# Swap by Swap: An Antibody Fv Against a Spiroplasma IIA Component

The target is the cellobiose-specific IIA component of a PTS system from Spiroplasma, possibly one domain of it. The binder is an antibody Fv, with residues counted sequentially along each chain.

Target sequence: MNKEKLEEISMGLISNSGMAKSSAMMAIQAAKEKKWSEADQLIKEAQESLATAGQIHMEVIAEEAKGNPINFSPLYMHSEDQMITAQLAVEMAVEIIYLHKNK

Starting binder: VH: EVQLVESGGALVQPGRSLRLSCAASGFTSSSHDSHWVRQAPGKGLEWVSGIIFGGGKTGYADSVKGRFTISRDNAKNSLYLQVNSLRAEDTALYYCVKLVFTFDEETGELLFTTYWGQGTLVTVSS VL: DIVMTQFPLSLPVTPGEPASISCRSSQSVFMFDFGDLLDWYLQKPGQSPQLLIYLASNRASGVPDRFSGSGSGTDFTLKISRVEAEDVGVYYCMQSFKHLTFGQGTRLEIK

Backbone model:
Amino acid sequence: MNKEKLEEISMGLISNSGMAKSSAMMAIQAAKEKKWSEADQLIKEAQESLATAGQIHMEVIAEEAKGNPINFSPLYMHSEDQMITAQLAVEMAVEIIYLHKNK
Amino acid sequence: EVQLVESGGALVQPGRSLRLSCAASGFTSSSHDSHWVRQAPGKGLEWVSGIIFGGGKTGYADSVKGRFTISRDNAKNSLYLQVNSLRAEDTALYYCVKLVFTFDEETGELLFTTYWGQGTLVTVSS
Amino acid sequence: DIVMTQFPLSLPVTPGEPASISCRSSQSVFMFDFGDLLDWYLQKPGQSPQLLIYLASNRASGVPDRFSGSGSGTDFTLKISRVEAEDVGVYYCMQSFKHLTFGQGTRLEIK
């Protein structure tokens, strides 16, 4: 995989992870304000961004399975960190919203 | 130097169709969202449609849903807008707009920059 | 859709005096890793919009330092420390977090 393609993949992971994190945090805020429908919609949007990030990430996994592994890239490592932390943030936001709904 | 050049605007009758094009050059990154923004004579700026680089999700303003279709050809660095069933209120200067995500390896910074073309004029008149 | 509300809509200014334009979004435009996806543009008569400020506070290349942007979340401000004749035009704020939406525009005029 060439350097330009890996950078494109990395920026796609970072941007979709950033969207997911932002949507998750806004969803928590909506739940604090008892705006339940808004909170649920924002979680759905966060989950859609994570699904897009997952699809992009699978391109790297498919290339490694073909025997075309990536070269070391701090940008790509950052992109994986952002994707994983975004997944956790969305999962935690769902639980926090649940707690607010059931107080 | 980054350049965006729109084309395909014309004077047409209501109900007709046009295909607008935007040729992009000078980009060092392929990480860019692409949009069409229009400005009716004497009016403000209105987003029409967009396509996101990561995942390719498209969006449309309510006023154009079902009539307009955005597409791109990455091999030609081109963005398109198929504009069907044109109405008088679609009369506007149509701009190509690109949102560019970049990574500066020396500073470690993630940057976000926007570029605009000169526009292509669509006039819908009986 | 994120609604962008801009004020004032008309701004007559004496040359050499400061100017300030406000922009408010209906929801946060903050994107993790990048910041507030809020741009300021100047559209001079007969021209396409020119980028002045990106990410709420960063001056675009070639923009004089008399232009500054500030704010975060939903409330943003463009300031011009000393207005010059070449600053005449319509100023727009734009968010790019979700689609693109624009303020109504502020017409800056020399009085």

Everything here, structures and outcomes alike, is computed by a structure prediction model; no assay has measured any of it.

## CDR-H3 and its light-chain neighbors

Round 1 makes one swap in CDR-H3, VH Phe103Tyr. Once it is adopted, the binder is predicted to bind the target as before, so the starting design remains the best design so far. Phe103 packs against the target's Leu75, and Tyr103 does the same. The likely reason is that tyrosine keeps the aromatic ring that leucine rests against.

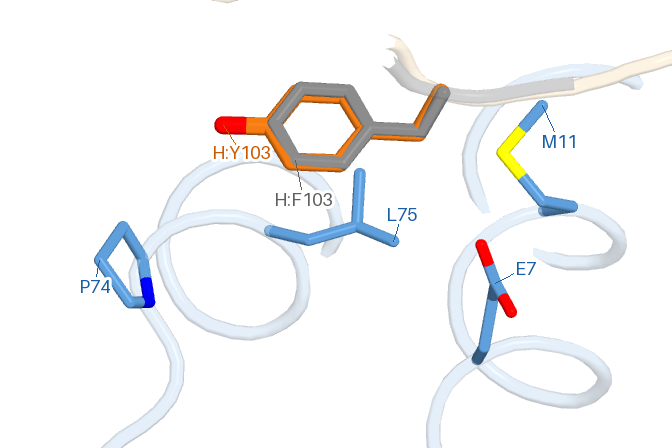
VH Phe103Tyr near target residue Leu75, with the old side chain in gray, the new one in orange and the target in blue. Dashes in these pictures mark polar contacts in a single prediction; the text goes by what most predictions agree on, which may be fewer bonds.

Round 2 combines VH Leu110Tyr with VL Asp33Gln/Phe34Tyr/Lys98Arg. One would expect this variant, compared with the best design so far, to bind the target far more weakly, and it is set aside. Tyr110 still packs on the target's Met11 and Ile14 and adds a hydrogen bond to His78, while Arg98 keeps the salt bridge to Glu45. But Gln33 trades Asp33's hydrogen bond to His78 for one to Gln82, and Tyr34 nearly loses Met11 and Ile14. A salt bridge from VH Glu105 to the target's Lys3 also disappears. Tyrosine's polar hydroxyl may suit the greasy spot under VL position 34 poorly, though four swaps at once hide the main cause.

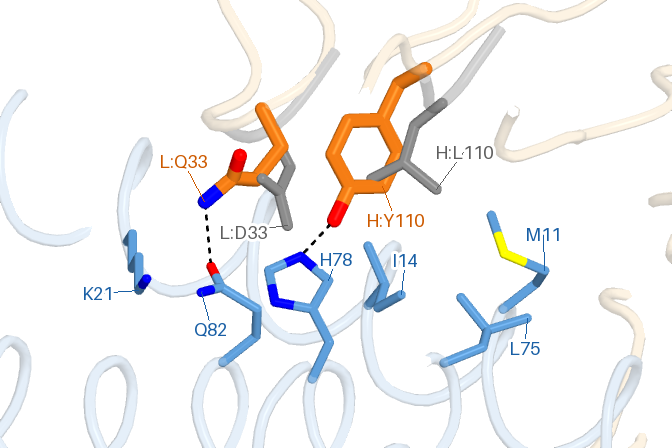
VH Leu110Tyr and VL Asp33Gln, with target residues Met11, Ile14, His78 and Gln82.

Round 3 joins VH Ile52Leu/Phe53Ala in CDR-H2 to VL Phe30Tyr/Phe97Met. The binder carrying all four is predicted to underperform the best design so far, which stays in place. Phe53 packs on the target's Met11 and Gly12; Ala53 reaches neither, probably because it is too small. Met97 keeps Met19 but drops Ser22 and Met26. Position 52 has no steady contact either way, and position 30 keeps its hydrogen bond to Ser22, which comes from the binder's own backbone. VH Ser30 also loses a hydrogen bond to Glu8.

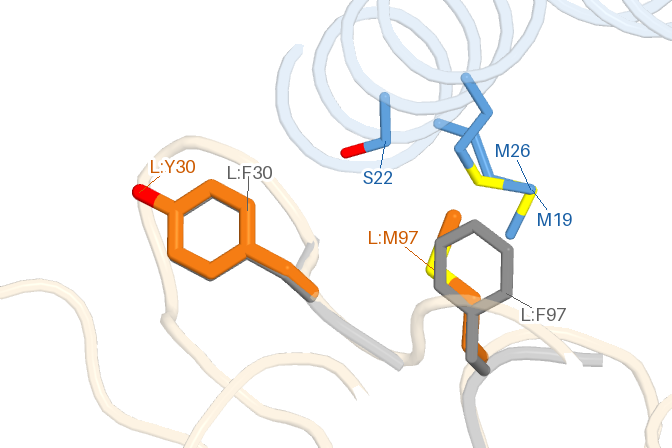
VL Phe97Met and Phe30Tyr, with target residues Met19, Ser22 and Met26.

Round 4 is a single swap in CDR-H3, VH Thr102Ser. With it adopted, the binder is predicted to bind just as it did, and the starting design still leads. Both side chains only graze the target's Met11. Two small, polar residues at the edge of the contact would be expected to behave alike.

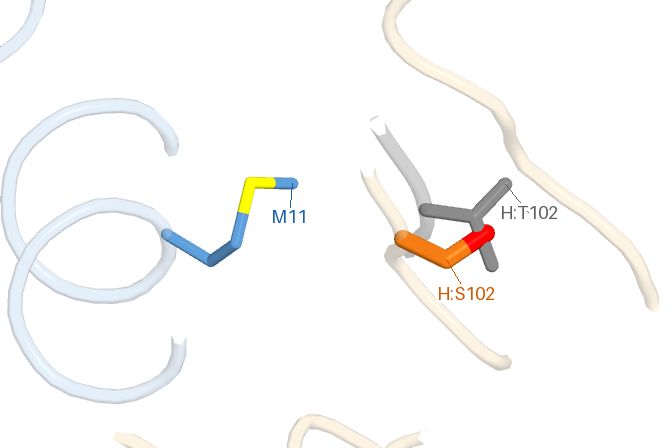
VH Thr102Ser, with target residue Met11.

## CDR-H1 and the light-chain aromatics

Round 5 brings together VH Ser30Gly and VL Ser28Tyr/Phe34Val. Compared with the best design so far, this variant is expected to bind the target more weakly, so it is not carried forward. Gly30 has no side chain to keep Ser30's hydrogen bond to Glu8. Tyr28 mostly loses Met26, and Val34 lets go of Met11, Ile14 and Ser15, perhaps because it is much smaller than phenylalanine. VH Ser29 picks up contacts with Glu4 and Glu7, but these don't make up the predicted loss.

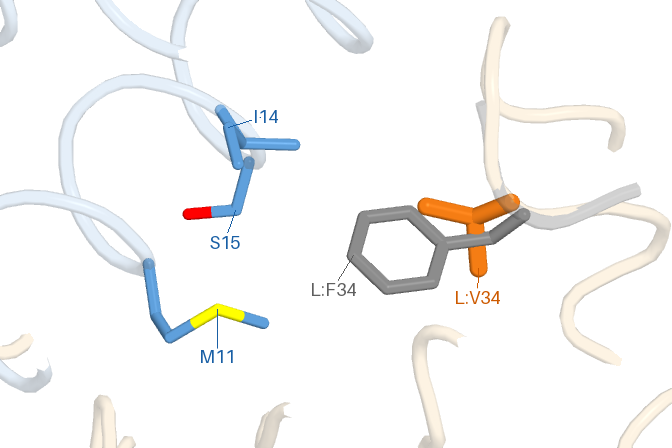
VL Phe34Val, with target residues Met11, Ile14 and Ser15.

Round 6 tries VH Phe53Tyr/Phe103Pro with VL Phe30Leu. The binder carrying them is predicted to fall far behind the best design so far, which is kept. The model cannot place these side chains with confidence, so their new contacts can't be read. One suspicion is proline, which has no aromatic ring to offer Leu75 and stiffens the loop, but nothing here isolates it.

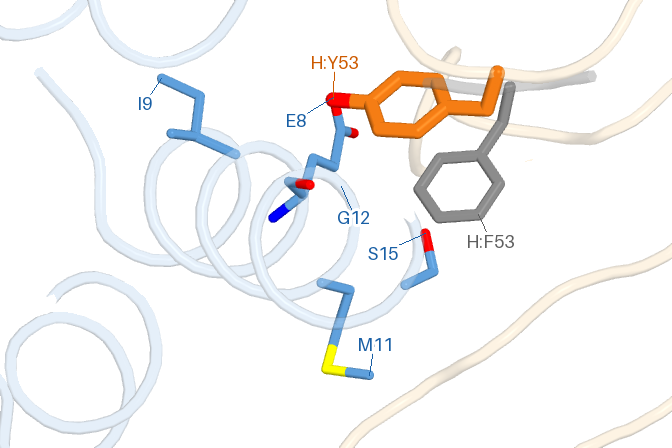
VH Phe53Tyr, with target residues Glu8, Met11 and Gly12.

Round 7 changes only the heavy chain: VH Ser31Val/Gly55Ser/Phe101Tyr/Thr102Ser. With these adopted, the binder is predicted to bind the target more tightly, and it becomes the best design so far. Ser31 touched Met11 alone; Val31 packs on Glu7, Glu8 and Met11. Phe101 grazed Met11, whereas Tyr101 packs on it. More nonpolar surface around Met11 plausibly helps, even though VH Ser30 loses its bond to Glu8 and VL Phe34 gives up some packing. Thr102Ser was neutral alone, but the other three can't be separated.

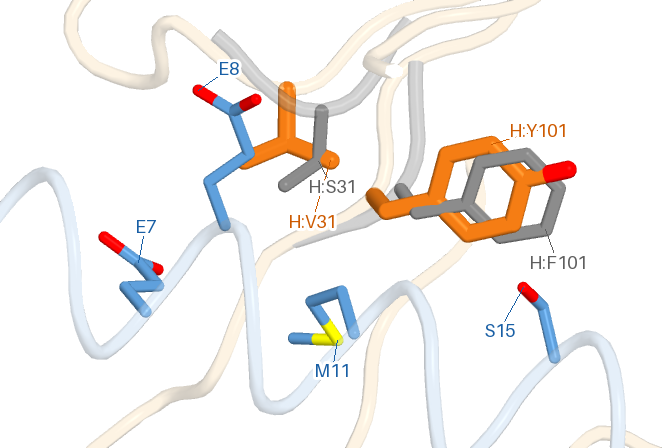
VH Ser31Val and Phe101Tyr, with target residues Glu7, Glu8, Met11 and Ser15.

Round 8 turns to CDR-L1 with VL Phe32Asp. One would expect this variant to bind the target just as tightly as the best design so far, which stays as it was. Phe32 packs on Gly18, Lys21, Ser22 and Met25; Asp32 gives up that packing for a salt bridge to Lys21. The new charge pair probably offsets the lost aromatic surface.

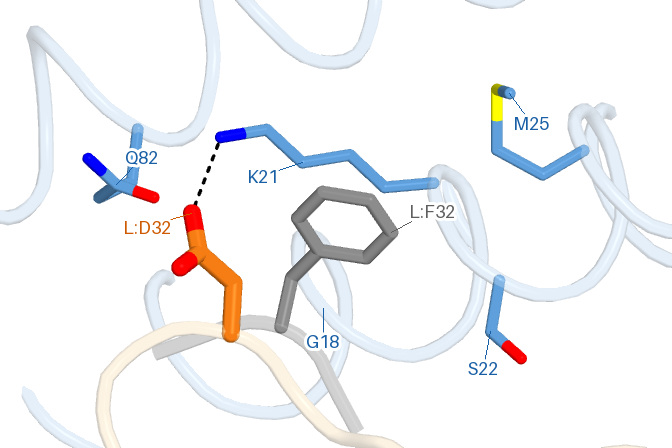
VL Phe32Asp, with target residues Gly18, Lys21, Ser22 and Met25.

Round 9 lengthens a side chain in CDR-H1, VH Val31Ile. The binder carrying it is predicted to match the best design so far, and Val31 is retained. Isoleucine packs on the same Glu7, Glu8 and Met11. The two are similar branched, nonpolar residues, so a tie is unsurprising.

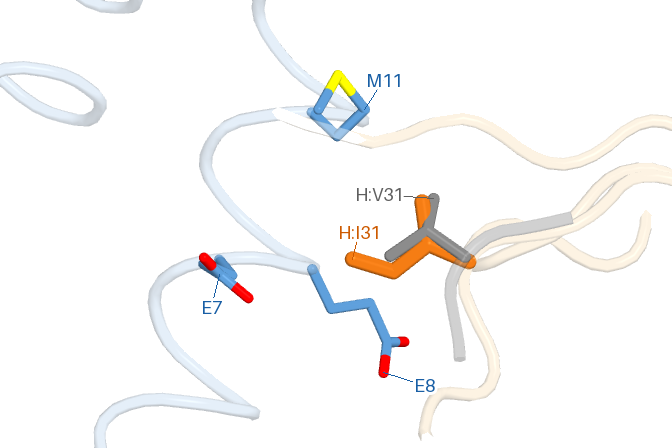
VH Val31Ile, with target residues Glu7, Glu8 and Met11.

Round 10 gathers four light-chain swaps: VL Ser28Asn/Phe32Tyr/Asp33Pro/Lys98Glu. With all four in place, the binder is predicted to bind more loosely, and the best design so far is unchanged. Asn28 still packs on Met26, and Tyr32 keeps most of Phe32's contacts. Pro33 loses Asp33's hydrogen bond to His78, and Glu98 loses Lys98's salt bridge to Glu45. Placing a negative charge near the target's own glutamate is a likely part of the problem.

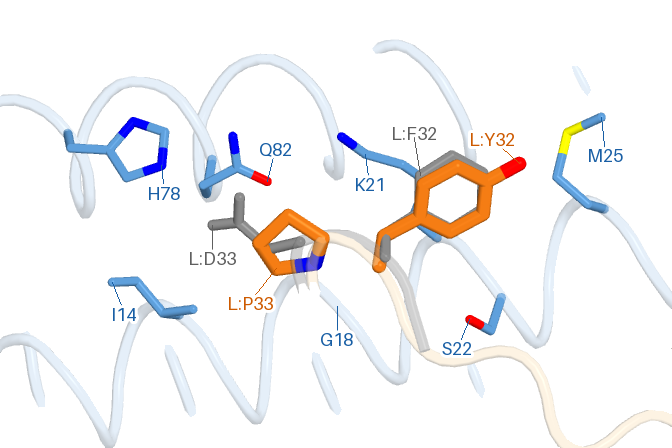
VL Phe32Tyr and Asp33Pro, with target residues Lys21, Ser22, His78 and Gln82.

Round 11 pairs VH Val31Gln/Tyr101Ile with VL Phe32Trp. Compared with the best design so far, this variant is expected to bind the target far more weakly, and it is dropped. Gln31 bonds to Glu8's backbone but no longer packs on Glu7 or Met11. Ile101 still packs on Met11, while Trp32 loses Ser22 and Met25 as packing partners. Swapping nonpolar valine for polar glutamine may cost packing around Met11, but the three swaps can't be told apart.

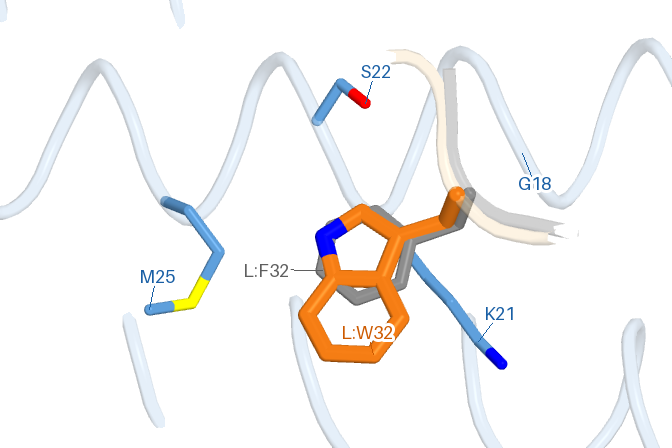
VL Phe32Trp, with target residues Gly18, Lys21, Ser22 and Met25.

## CDR-H2 and the base of CDR-H3

Round 12 joins VH Gly54Tyr/Phe103Tyr to VL Met31Leu. The binder carrying them is predicted to outperform the best design so far, and takes its place. Gly54 only grazed Glu8; Tyr54 packs on Ile56 and Glu59 and hydrogen-bonds to Glu59. Leu31 trades Ser15 for Gly18 and keeps Met19, while Tyr103 holds Leu75 as before. Tyrosine's ring and hydroxyl probably give CDR-H2 a useful new contact, though Leu31 may share the credit.

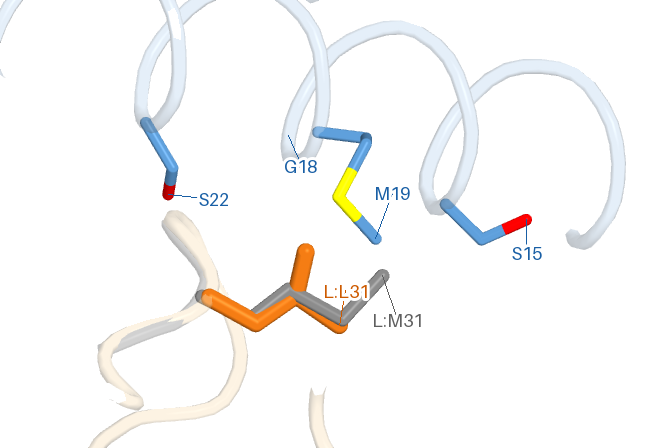
VL Met31Leu, with target residues Ser15, Gly18 and Met19.

Round 13 makes one swap near the end of CDR-H3, VH Phe112Ile. Once it is adopted, the binder is predicted to bind the target more tightly, giving a new best design so far. Neither side chain has a steady contact with the target. VL Phe34 regains Ser15 and VH Phe53 loses Glu8, but such small shifts don't explain the gain.

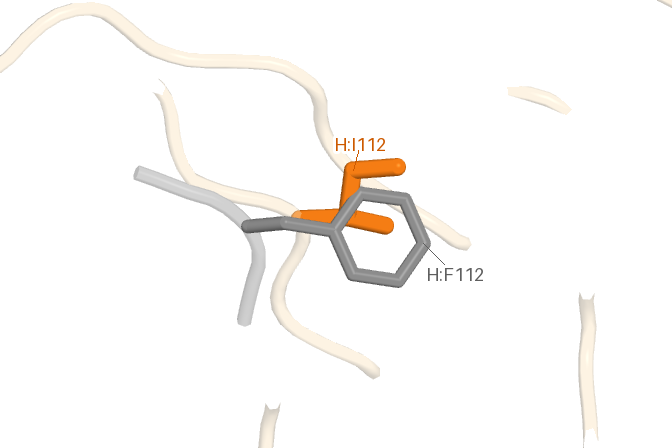
VH Phe112Ile, with no target residue close enough to be drawn.

Round 14 combines VH Phe53Tyr/Leu110Ile with VL Phe34Met. This variant is expected to bind the target far more weakly than the best design so far, which holds its place. Tyr53 swaps packing on Met11 and Gly12 for a hydrogen bond to Glu8. Ile110 keeps Met11 and Ile14, but Met34 keeps only Ser15. Val31 and Tyr101 also lose Met11, and Tyr54 loses its bond to Glu59. Weaker nonpolar packing around Met11 is a plausible cause.

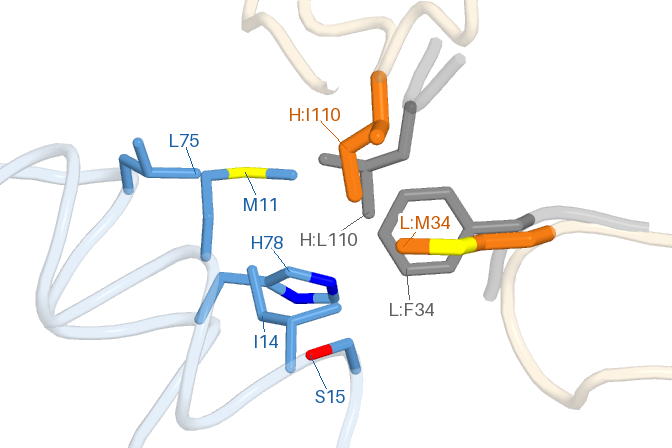
VH Leu110Ile and VL Phe34Met, with target residues Met11, Ile14 and Ser15.

## Two aromatic anchors

Round 15 tests VH Ser30Asn/Tyr101Gln/Tyr103Trp with VL Phe34Ser. The binder carrying them is predicted to underperform the best design so far, so none is kept. Trp103 spreads over Met11, Ile14, Leu75 and His78, yet Gln101 replaces packing on Met11 with a hydrogen bond to Ser15, and Ser34 touches nothing steadily. Small, polar serine probably cannot replace phenylalanine's packing.

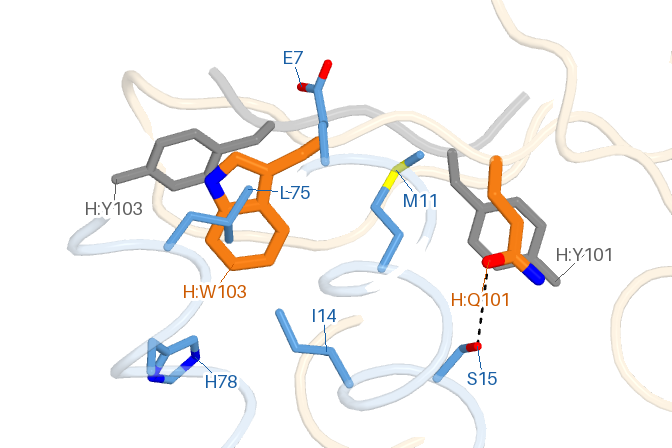
VH Tyr103Trp and Tyr101Gln, with target residues Met11, Ser15, Leu75 and His78.

Round 16 pairs VH Tyr103Trp with VL Leu31Phe/Phe97Gly. With these adopted, the binder is predicted to bind the target far more loosely, and the best design so far stays put. Trp103 still meets Leu75, and Phe31 even adds Ser15. Gly97, however, loses Met19, Ser22 and Met26 altogether. Having no side chain to pack there is the likeliest weakness.

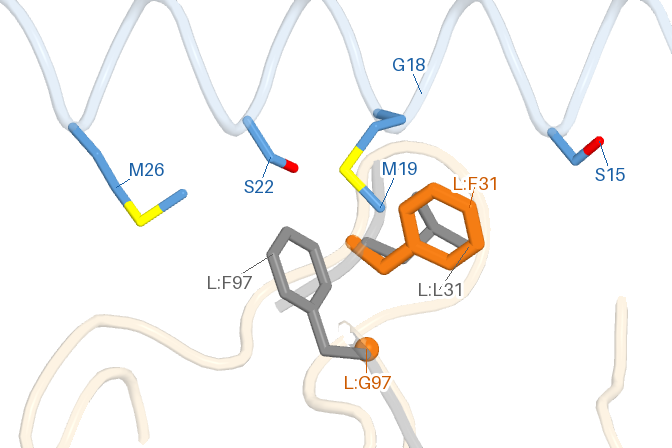
VL Leu31Phe and Phe97Gly, with target residues Gly18, Met19, Ser22 and Met26.

Round 17 combines VH Ser30Pro with VL Phe34Asn/Phe97His. One would expect this variant to bind the target far more weakly than the best design so far, and it is rejected. None of the new side chains is placed confidently, so the contacts can't settle why. Replacing two nonpolar phenylalanines with more polar residues may contribute.

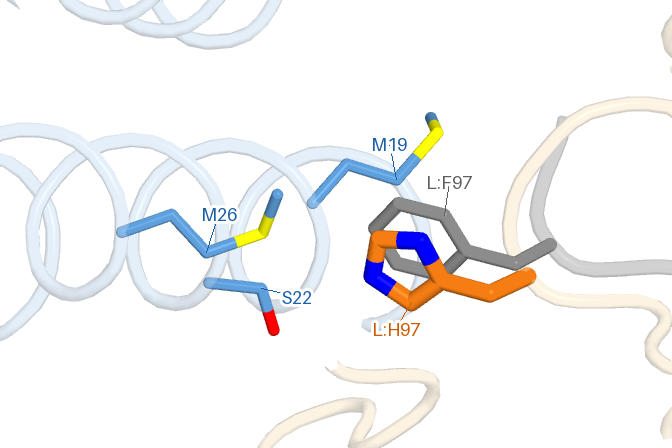
VL Phe97His, with target residues Met19, Ser22 and Met26.

The overall best is therefore the design that gained VH Phe112Ile, predicted to bind far more tightly than the starting one.

Final binder: VH: EVQLVESGGALVQPGRSLRLSCAASGFTSSVHDSHWVRQAPGKGLEWVSGIIFYSGKTGYADSVKGRFTISRDNAKNSLYLQVNSLRAEDTALYYCVKLVYSYDEETGELLITTYWGQGTLVTVSS VL: DIVMTQFPLSLPVTPGEPASISCRSSQSVFLFDFGDLLDWYLQKPGQSPQLLIYLASNRASGVPDRFSGSGSGTDFTLKISRVEAEDVGVYYCMQSFKHLTFGQGTRLEIK

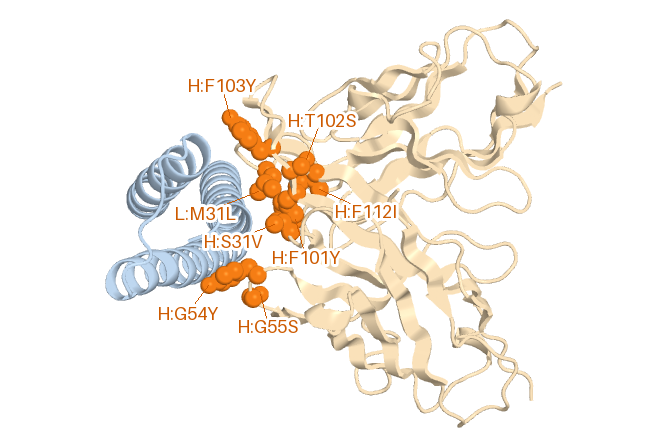
The whole final complex, with the target in pale blue, the binder in pale orange and the changed side chains as orange spheres.

## What this target wants from a binder

The predictions favor nonpolar and aromatic side chains set against the target's helices, with a few well-placed polar contacts. Around Met11, they favor valine or isoleucine at VH 31, phenylalanine at VH 53, tyrosine at VH 101 and leucine at VH 110. VL Phe34 extends this patch over Ile14 and Ser15, and VL Phe97 covers Met19, Ser22 and Met26. Every replacement tried at VH 53, VL 34 or VL 97 came in a losing combination, so these phenylalanines look worth keeping, though no swap there was tested alone.

At VH 103, phenylalanine and tyrosine both serve Leu75; tryptophan appeared only in losing mixtures. Tyrosine at VH 54 reaches Ile56 and Glu59, and leucine at VL 31 suits Gly18 and Met19. VL 32 is more forgiving, since phenylalanine and aspartate came out level.

For polar contacts, the predictions favor aspartate at VL 33, facing His78, and a positive charge at VL 98, facing Glu45. They advise against glutamate at VL 98, and against giving up packing around Met11 for a lone hydrogen bond. One loose end is VH Glu105, which finishes close to the target's like-charged Glu7. And VH Phe112Ile is a reminder that a residue without steady target contact can still shift the prediction.